# Nanobody edits against an actinomycete XRE family transcriptional regulator

Target, an XRE family transcriptional regulator from Actinomycetes: MVTEQNSPHERWVPGAGRDNEEVRAGREEARLAFELGTAVRKRRLALGLTQEELARRAGLTQPALSRLESGGPTPTIGVLDRLAHALGAKLKVEFTDAA

Starting nanobody, numbered sequentially: QVQLVESGGGLVQAGDSLRLSCAASGRTSSIGIMGWFRQAPGKERERVASIRIRDDSTDYADSVKGRFTISRDNAKRTLYLQMNTLKPEDTAVYYCAAFSVDISEYWGQGTQVTVSS

Predicted structure:
């Protein structure tokens, strides 16, 4: 059932569509950052490594690794590759249709 | 699926040596790191040594550096831990672990090492 009735009760608001797209993009970026940080932390702990030890192997400072593990800014692909190597994992990046 | 089976544990005197073995079977081609971990009664499990399969680079806990050596024989799909100059504080159950590139981890059942003074 469509209530859009464009209906005399609804008004188009400038910017609304753009704001929704920006919110969606921001949620996805945050989700990816948390997933990455969680995976790195989980693997590091399973290997018995401290943040300092892993950071050294990946060419990061310990504070930068701590921020990454907590869902902070995503590092460069080069940093991610060094992290994957140090964790015995592989980095896989794919572009897929989002919709 | 990867199965790991440890062997070589036992009771020895301080100063003795032991060599642990870990036979790996199943889909081992995806393993990125293998290692030895130990857990003494009442303590949390700790890393002893690990080896990265890609380049054989090794890492050791400070408490075992210079005394223990991790190695592997790829043809036999076997991981080793040579433990020299054993001390009573090395007493623990020793576990073999394998960590796949796809984030899965596999553990053996453990082998007891007891070092008497």
């Amino acid at each position: 059932m469509v209530t859009e009735q464009n209906s005399p009760h609804e008004r188009w608001v400038p910017g609304a569509g753009r704001d929704n797209e920006e919110v969606r993009a921001g949620r996805e970026e945050a989700r990816l950052a948390f997933e990455l940080g969680t995976a790195v932390r989980k693997r590091r702990l399973a290997l018995g490594l401290t943040q300092e030890e892993l950071a050294r192997r990946a060419g990061l400072t310990q504070p930068a690794l701590s921020r990454l593990e907590s869902g902070g800014p995503t590092p460069t692909i080069g940093v991610l590759d060094r992290l994957a190597h140090a964790l015995g994992a592989k980095l896989k990046v794919e572009f897929t249709d989002a919709a | 699926q990867v199965q790991l089976v440890e062997s070589g544990g036992g009771l020895v005197q301080a100063g003795d040596s032991l060599r642990l073995s870990c036979a790996a079977s199943g889909r081992t081609s995806s393993i990125g790191i293998m290692g030895w971990f130990r857990q003494a009664p009442g303590k949390e499990r700790e890393r002893v040594a690990s080896i990265r399969i890609r380049d054989d680079s090794t890492d050791y806990a400070d408490s075992v550096k210079g005394r223990f050596t991790i190695s592997r024989d790829n043809a036999k799909r076997t991981l080793y831990l040579q433990m020299n100059t054993l001390k009573p504080e090395d007493t623990a159950v020793y576990y073999c672990a394998a960590f796949s590139v796809d984030i899965s981890e596999y553990w053996g059942q453990g082998t007891q090492v007891t070092v008497s003074s």

All structures and binding effects below were computed, and none was measured experimentally.

## I33L

The first mutant changed the branching of binder I33 in CDR1. Its contacts were unknown because the starting design could not be placed reliably on the target. The predicted effect was negative. The mutant's placement was also uncertain, leaving no structural explanation.

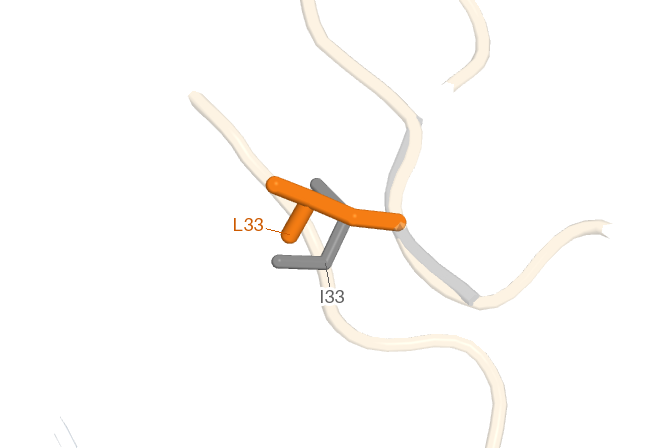
I33L, old binder overlaid on the new pose, with the old side chain gray, the new orange, and no target residue (otherwise blue) near enough to draw. The close-ups each come from a single predicted structure, whose polar contacts are dashed; the text follows the consensus of the predictions, so the two can differ.

## F99Q

In CDR3, aromatic F99, whose partners were likewise unknown, became a polar glutamine. By the model, this mutant was less likely to bind than the start. No dependable pose emerged to show why.

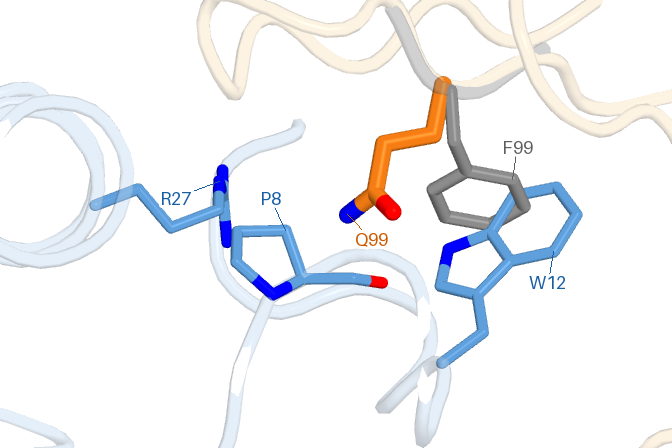
F99Q with target P8, W12 and R27, old binder overlaid on the new pose.

## F99W/V101G

These edits enlarged binder F99 and removed the side chain of V101, neither with known contacts. The modelled interaction got weaker. The pose stayed unresolved, and neither edit could be singled out.

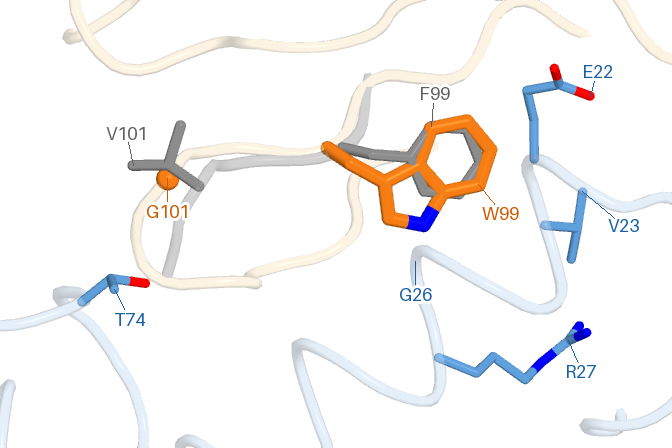
F99W/V101G with target E22, V23, G26, R27 and T74, old binder overlaid on the new pose.

## I103L

CDR3 residue I103, also without assignable contacts, became leucine. The predicted effect was positive, and this mutant became the working design. In a now credible pose, L103 lay against target R43 and hydrogen-bonded to it through the binder backbone. Branching farther from the backbone may have suited the arginine's aliphatic stem.

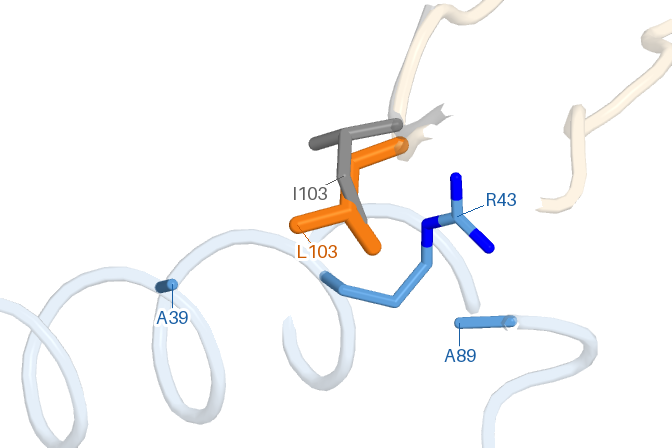
I103L with target A39, R43 and A89.

## I33L on the I103L background

Leucine was tried again at binder I33, which now rested against target L47, L87 and G88. The modelled interaction got much weaker, and the pose became unreliable. Since the two residues are isomers, shape probably mattered beyond hydrophobicity.

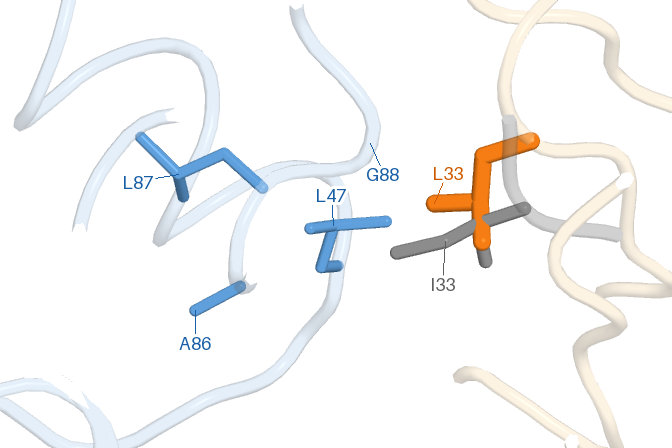
I33L with target L47, A86, L87 and G88.

## L103D

Aspartate replaced binder L103, which had packed against and hydrogen-bonded to target R43. The predicted effect was strongly negative, with no trustworthy placement. Although aspartate can pair with arginine, this spot apparently favored nonpolar bulk.

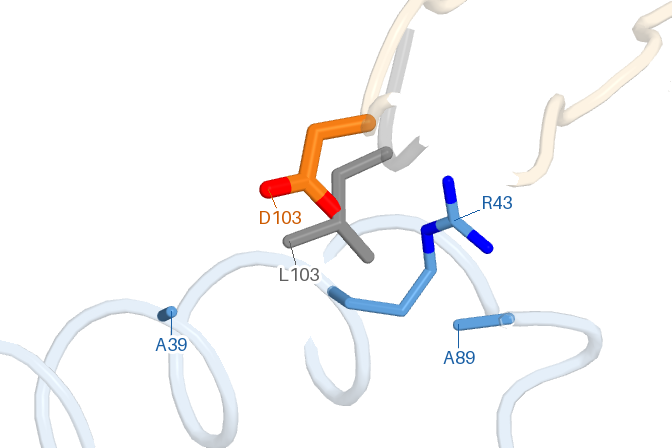
L103D overlaid on the earlier pose, with target A39, R43 and A89.

## I33V

This edit trimmed one carbon from binder I33, the neighbor of target L47, L87 and G88. The model rated the mutant far less likely to bind and could not place it securely. Valine kept isoleucine's branching but perhaps lacked its reach.

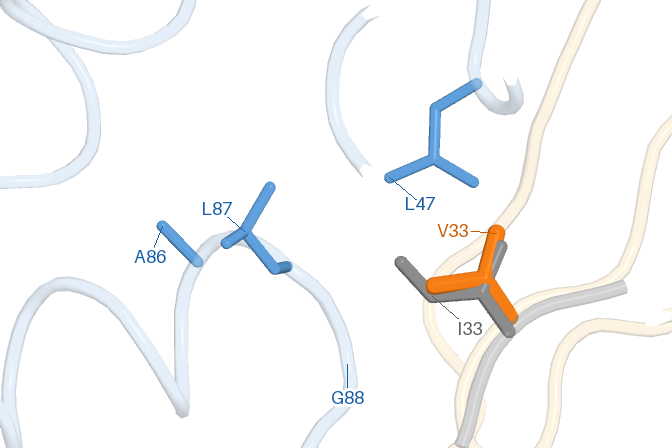
I33V with target L47, A86, L87 and G88.

## R54I/S104D

CDR2 residue R54, which grazed target H85, became isoleucine, while binder S104, whose backbone hydrogen-bonded to target R43, became aspartate. The modelled interaction weakened sharply, leaving no reliable pose. Both edits made the binder more negative, but their contributions could not be separated.

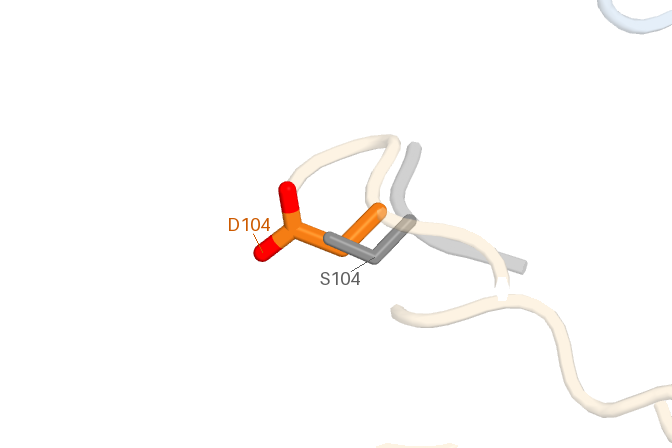
S104D, with no target residue near enough to draw.

## S100L/V101Y

Two CDR3 residues were enlarged. The S100 backbone had hydrogen-bonded to target R43, while V101 had contacted target A89 and K90, pairing backbones with K90. By the model, the mutant was more likely to bind, and both edits joined the working design.

L100 and Y101 kept those contacts. Binder F37 gained packing with target A46, binder L103 reached target A89, and binder R47 hydrogen-bonded to the backbone of target L47. Binder I33 lost target L87, and L103 lost its hydrogen bond. The binder may have settled into a better fit, though neither edit was isolated.

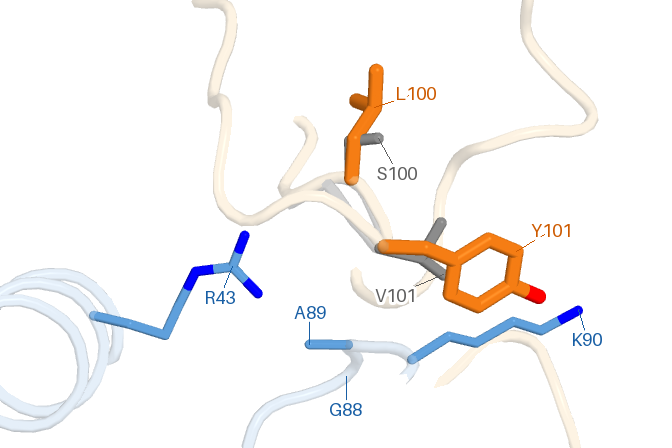
S100L/V101Y with target R43, G88, A89 and K90.

## S104P

Proline replaced binder S104, a backbone hydrogen-bond partner of target R43. The predicted effect was negative. P104 only brushed R43, and binder R47 lost its bond to target L47, although binder L103 regained its bond to R43. Proline's rigid ring may have reoriented the loop.

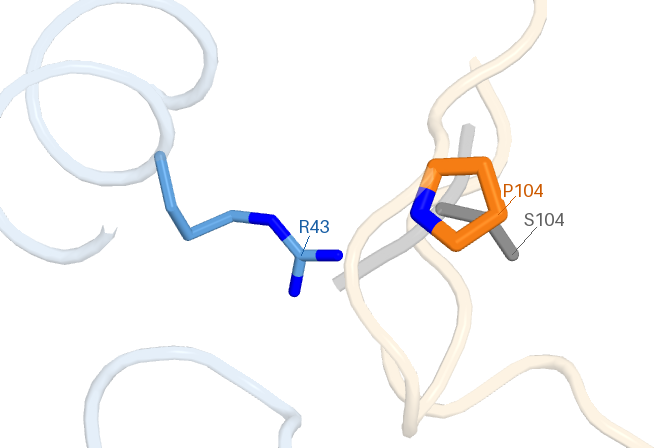
S104P with target R43.

## G32K

CDR1 residue G32, in faint contact with target G88, received a long, charged side chain. Binding became far less likely, by the model, and the pose was uncertain. There may have been no room for lysine, or the loop may have needed glycine's flexibility.

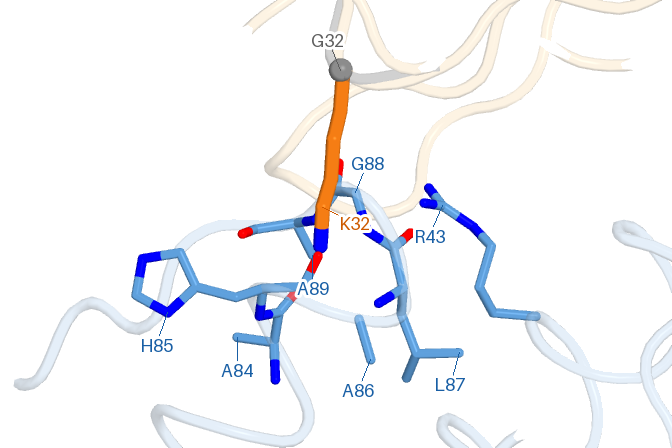
G32K overlaid on the earlier pose, with target R43, A84, H85, A86, L87, G88 and A89.

## F99W

Binder F99, nestled against target R43, A46 and L47, became tryptophan. A large negative effect was predicted, and no convincing pose remained. The bigger ring probably overfilled this patch of helix.

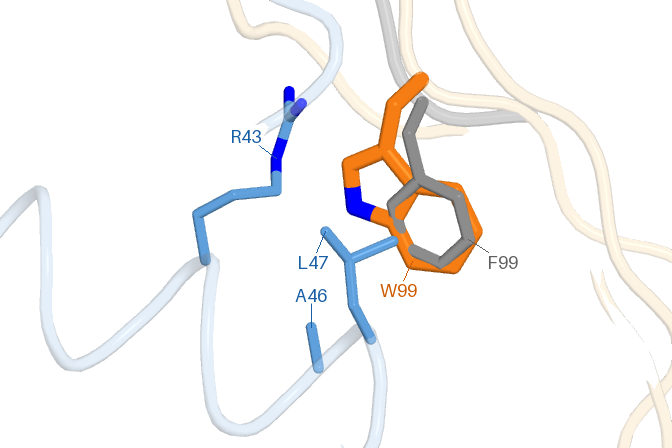
F99W overlaid on the earlier pose, with target R43, A46 and L47.

## R52M

Methionine replaced CDR2 residue R52, which had hydrogen-bonded to the backbone of target H85. The modelled interaction got stronger, and the edit was carried forward. M52 only skimmed target H85, A86 and G88, but binder R54 gained a hydrogen bond to H85. Removing one arginine may have let its neighbor engage better.

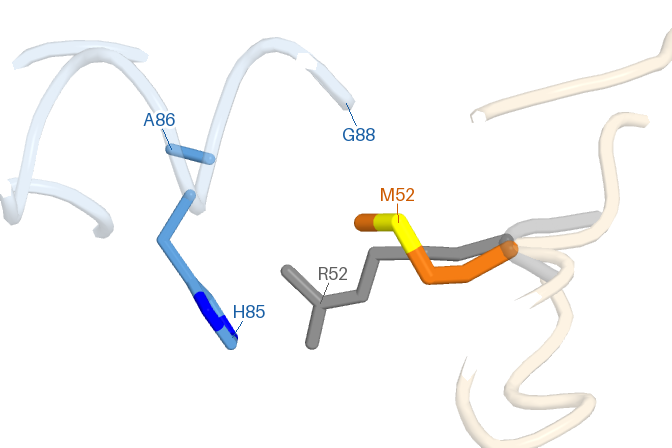
R52M with target H85, A86 and G88.

## I33Q/F99L

Binder I33, against target L47 and G88, became polar, and binder F99, against target R43, A46 and L47, lost its ring. Together they had a strongly negative predicted effect. The mutant could not be placed reliably, plausibly because both edits disturbed the nonpolar cover over L47.

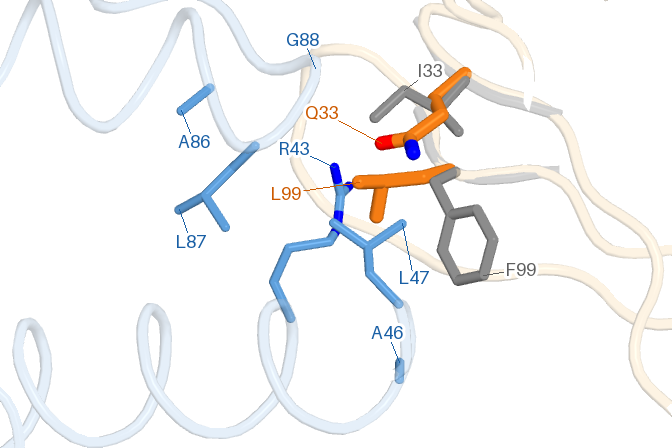
I33Q/F99L overlaid on the earlier pose, with target R43, A46, L47, A86, L87 and G88.

## L103T

Binder L103, lying against target R43 and A89, became the smaller, more polar threonine. The modelled interaction weakened. T103 made a backbone hydrogen bond to R43 but lost the packing, suggesting that leucine's fit was worth more than that bond.

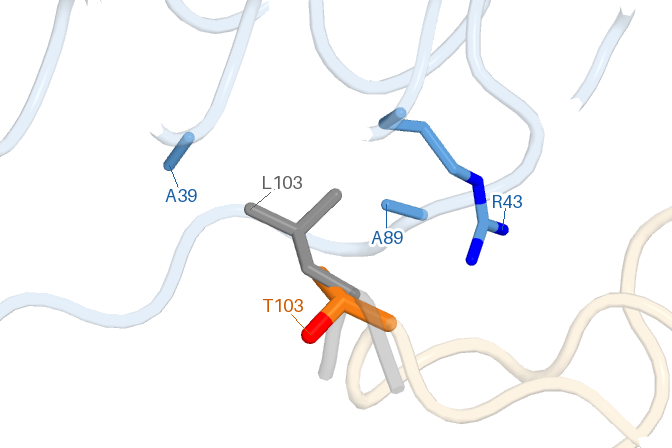
L103T with target A39, R43 and A89.

## G32R/R54I

Arginine replaced binder G32, which just reached target G88, and isoleucine replaced R54, which packed against and hydrogen-bonded to target H85. This mutant was much less likely to bind, by the model, and had no dependable pose. Crowding at position 32, loss of the H85 bond, or both could have been responsible.

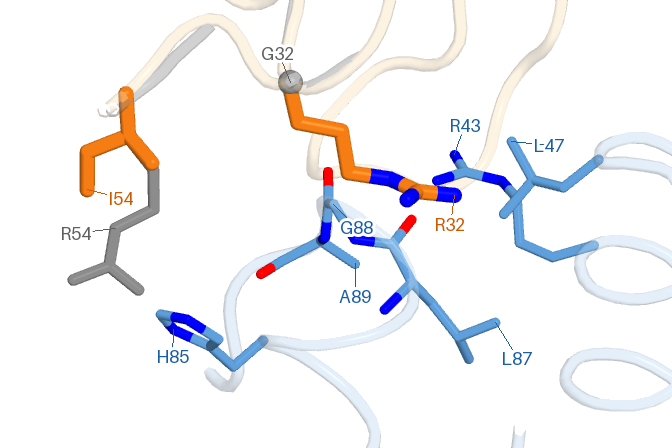
G32R/R54I overlaid on the earlier pose, with target R43, L47, H85, L87, G88 and A89.

## Y101E/L103P

Binder Y101, which lay along target A89 and K90, became glutamate, and binder L103, against target R43 and A89, became proline. The predicted effect was negative. E101 kept the packing and backbone pairing and added a salt bridge to K90, while binder R47 formed another with target E53. P103, however, hardly met R43, and its lost packing may have outweighed the new charge pairs.

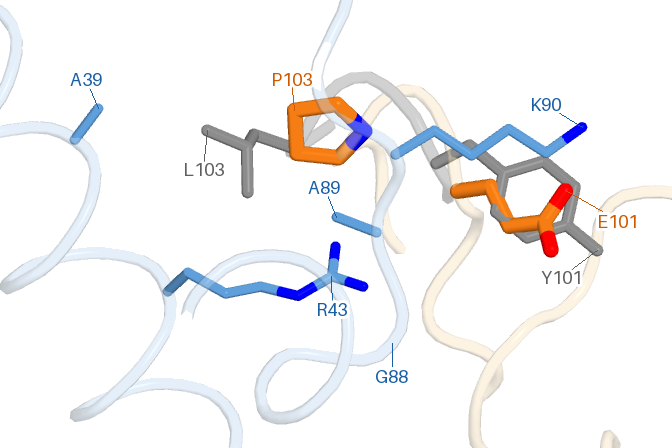
Y101E/L103P with target A39, R43, G88, A89 and K90.

## I33D/M52H

Aspartate replaced binder I33, which sat against target L47 and G88, and histidine replaced M52, which grazed target H85, A86 and G88. The modelled interaction became far weaker. D33 still met L47 and formed a salt bridge with target R57, but lost G88. H52 brushed H85 and G88, and binder L103 regained its backbone bond to target R43. A charge beside nonpolar L47 was a plausible cost, though M52H could have contributed.

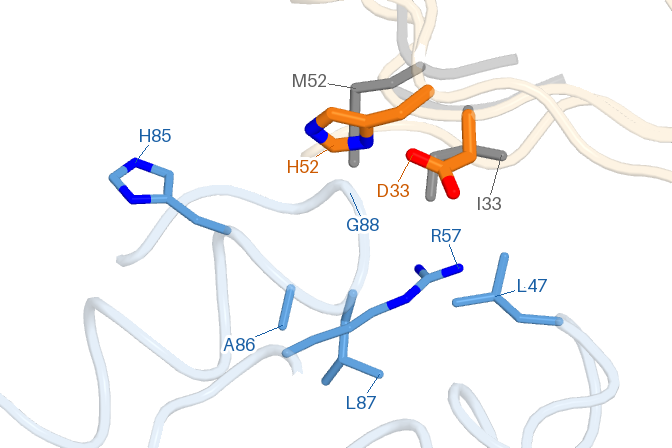
I33D/M52H with target L47, R57, H85, A86, L87 and G88.

## Final design: R52M/S100L/V101Y/I103L

The best design overall was: QVQLVESGGGLVQAGDSLRLSCAASGRTSSIGIMGWFRQAPGKERERVASIMIRDDSTDYADSVKGRFTISRDNAKRTLYLQMNTLKPEDTAVYYCAAFLYDLSEYWGQGTQVTVSS

By the model, it was far more likely to bind than the start, although confidence in its interface was only moderate.

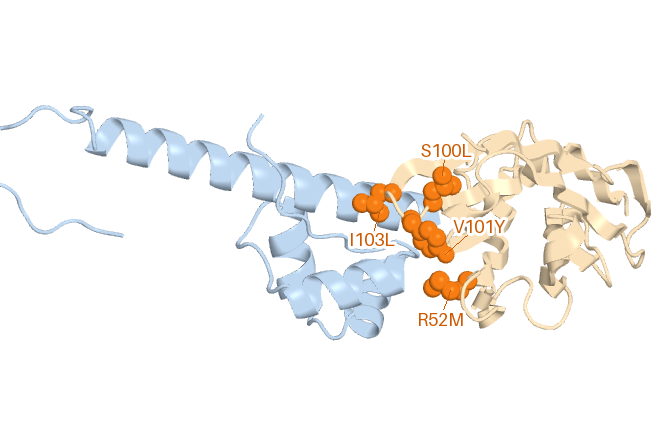
The final complex, target pale blue and binder pale orange, with side chains that differ from the start as orange spheres.

## What the predictions favored

The predictions favored closely fitted nonpolar side chains against the target helix bearing R43, A46 and L47. On the binder, this meant isoleucine at 33, phenylalanine at 99 and leucine at 103, joined by the unedited framework F37. Even I33L, I33V and F99W carried large predicted penalties.

CDR3 also bonded through its backbone, from positions 100 and 104 to target R43 and from 101 to target K90. L100 and Y101 were favored as a pair, and serine over proline at 104. In CDR2, the preferred arrangement was methionine at 52, with R54 bonding to target H85. Binder D59 formed a salt bridge with target R57 but was never varied.

The predictions argued against long, charged residues at binder position 32 and against replacing R54 with isoleucine, though that was tried only in combination. They also argued against trading nonpolar packing at 33 or 103 for hydrogen bonds or salt bridges.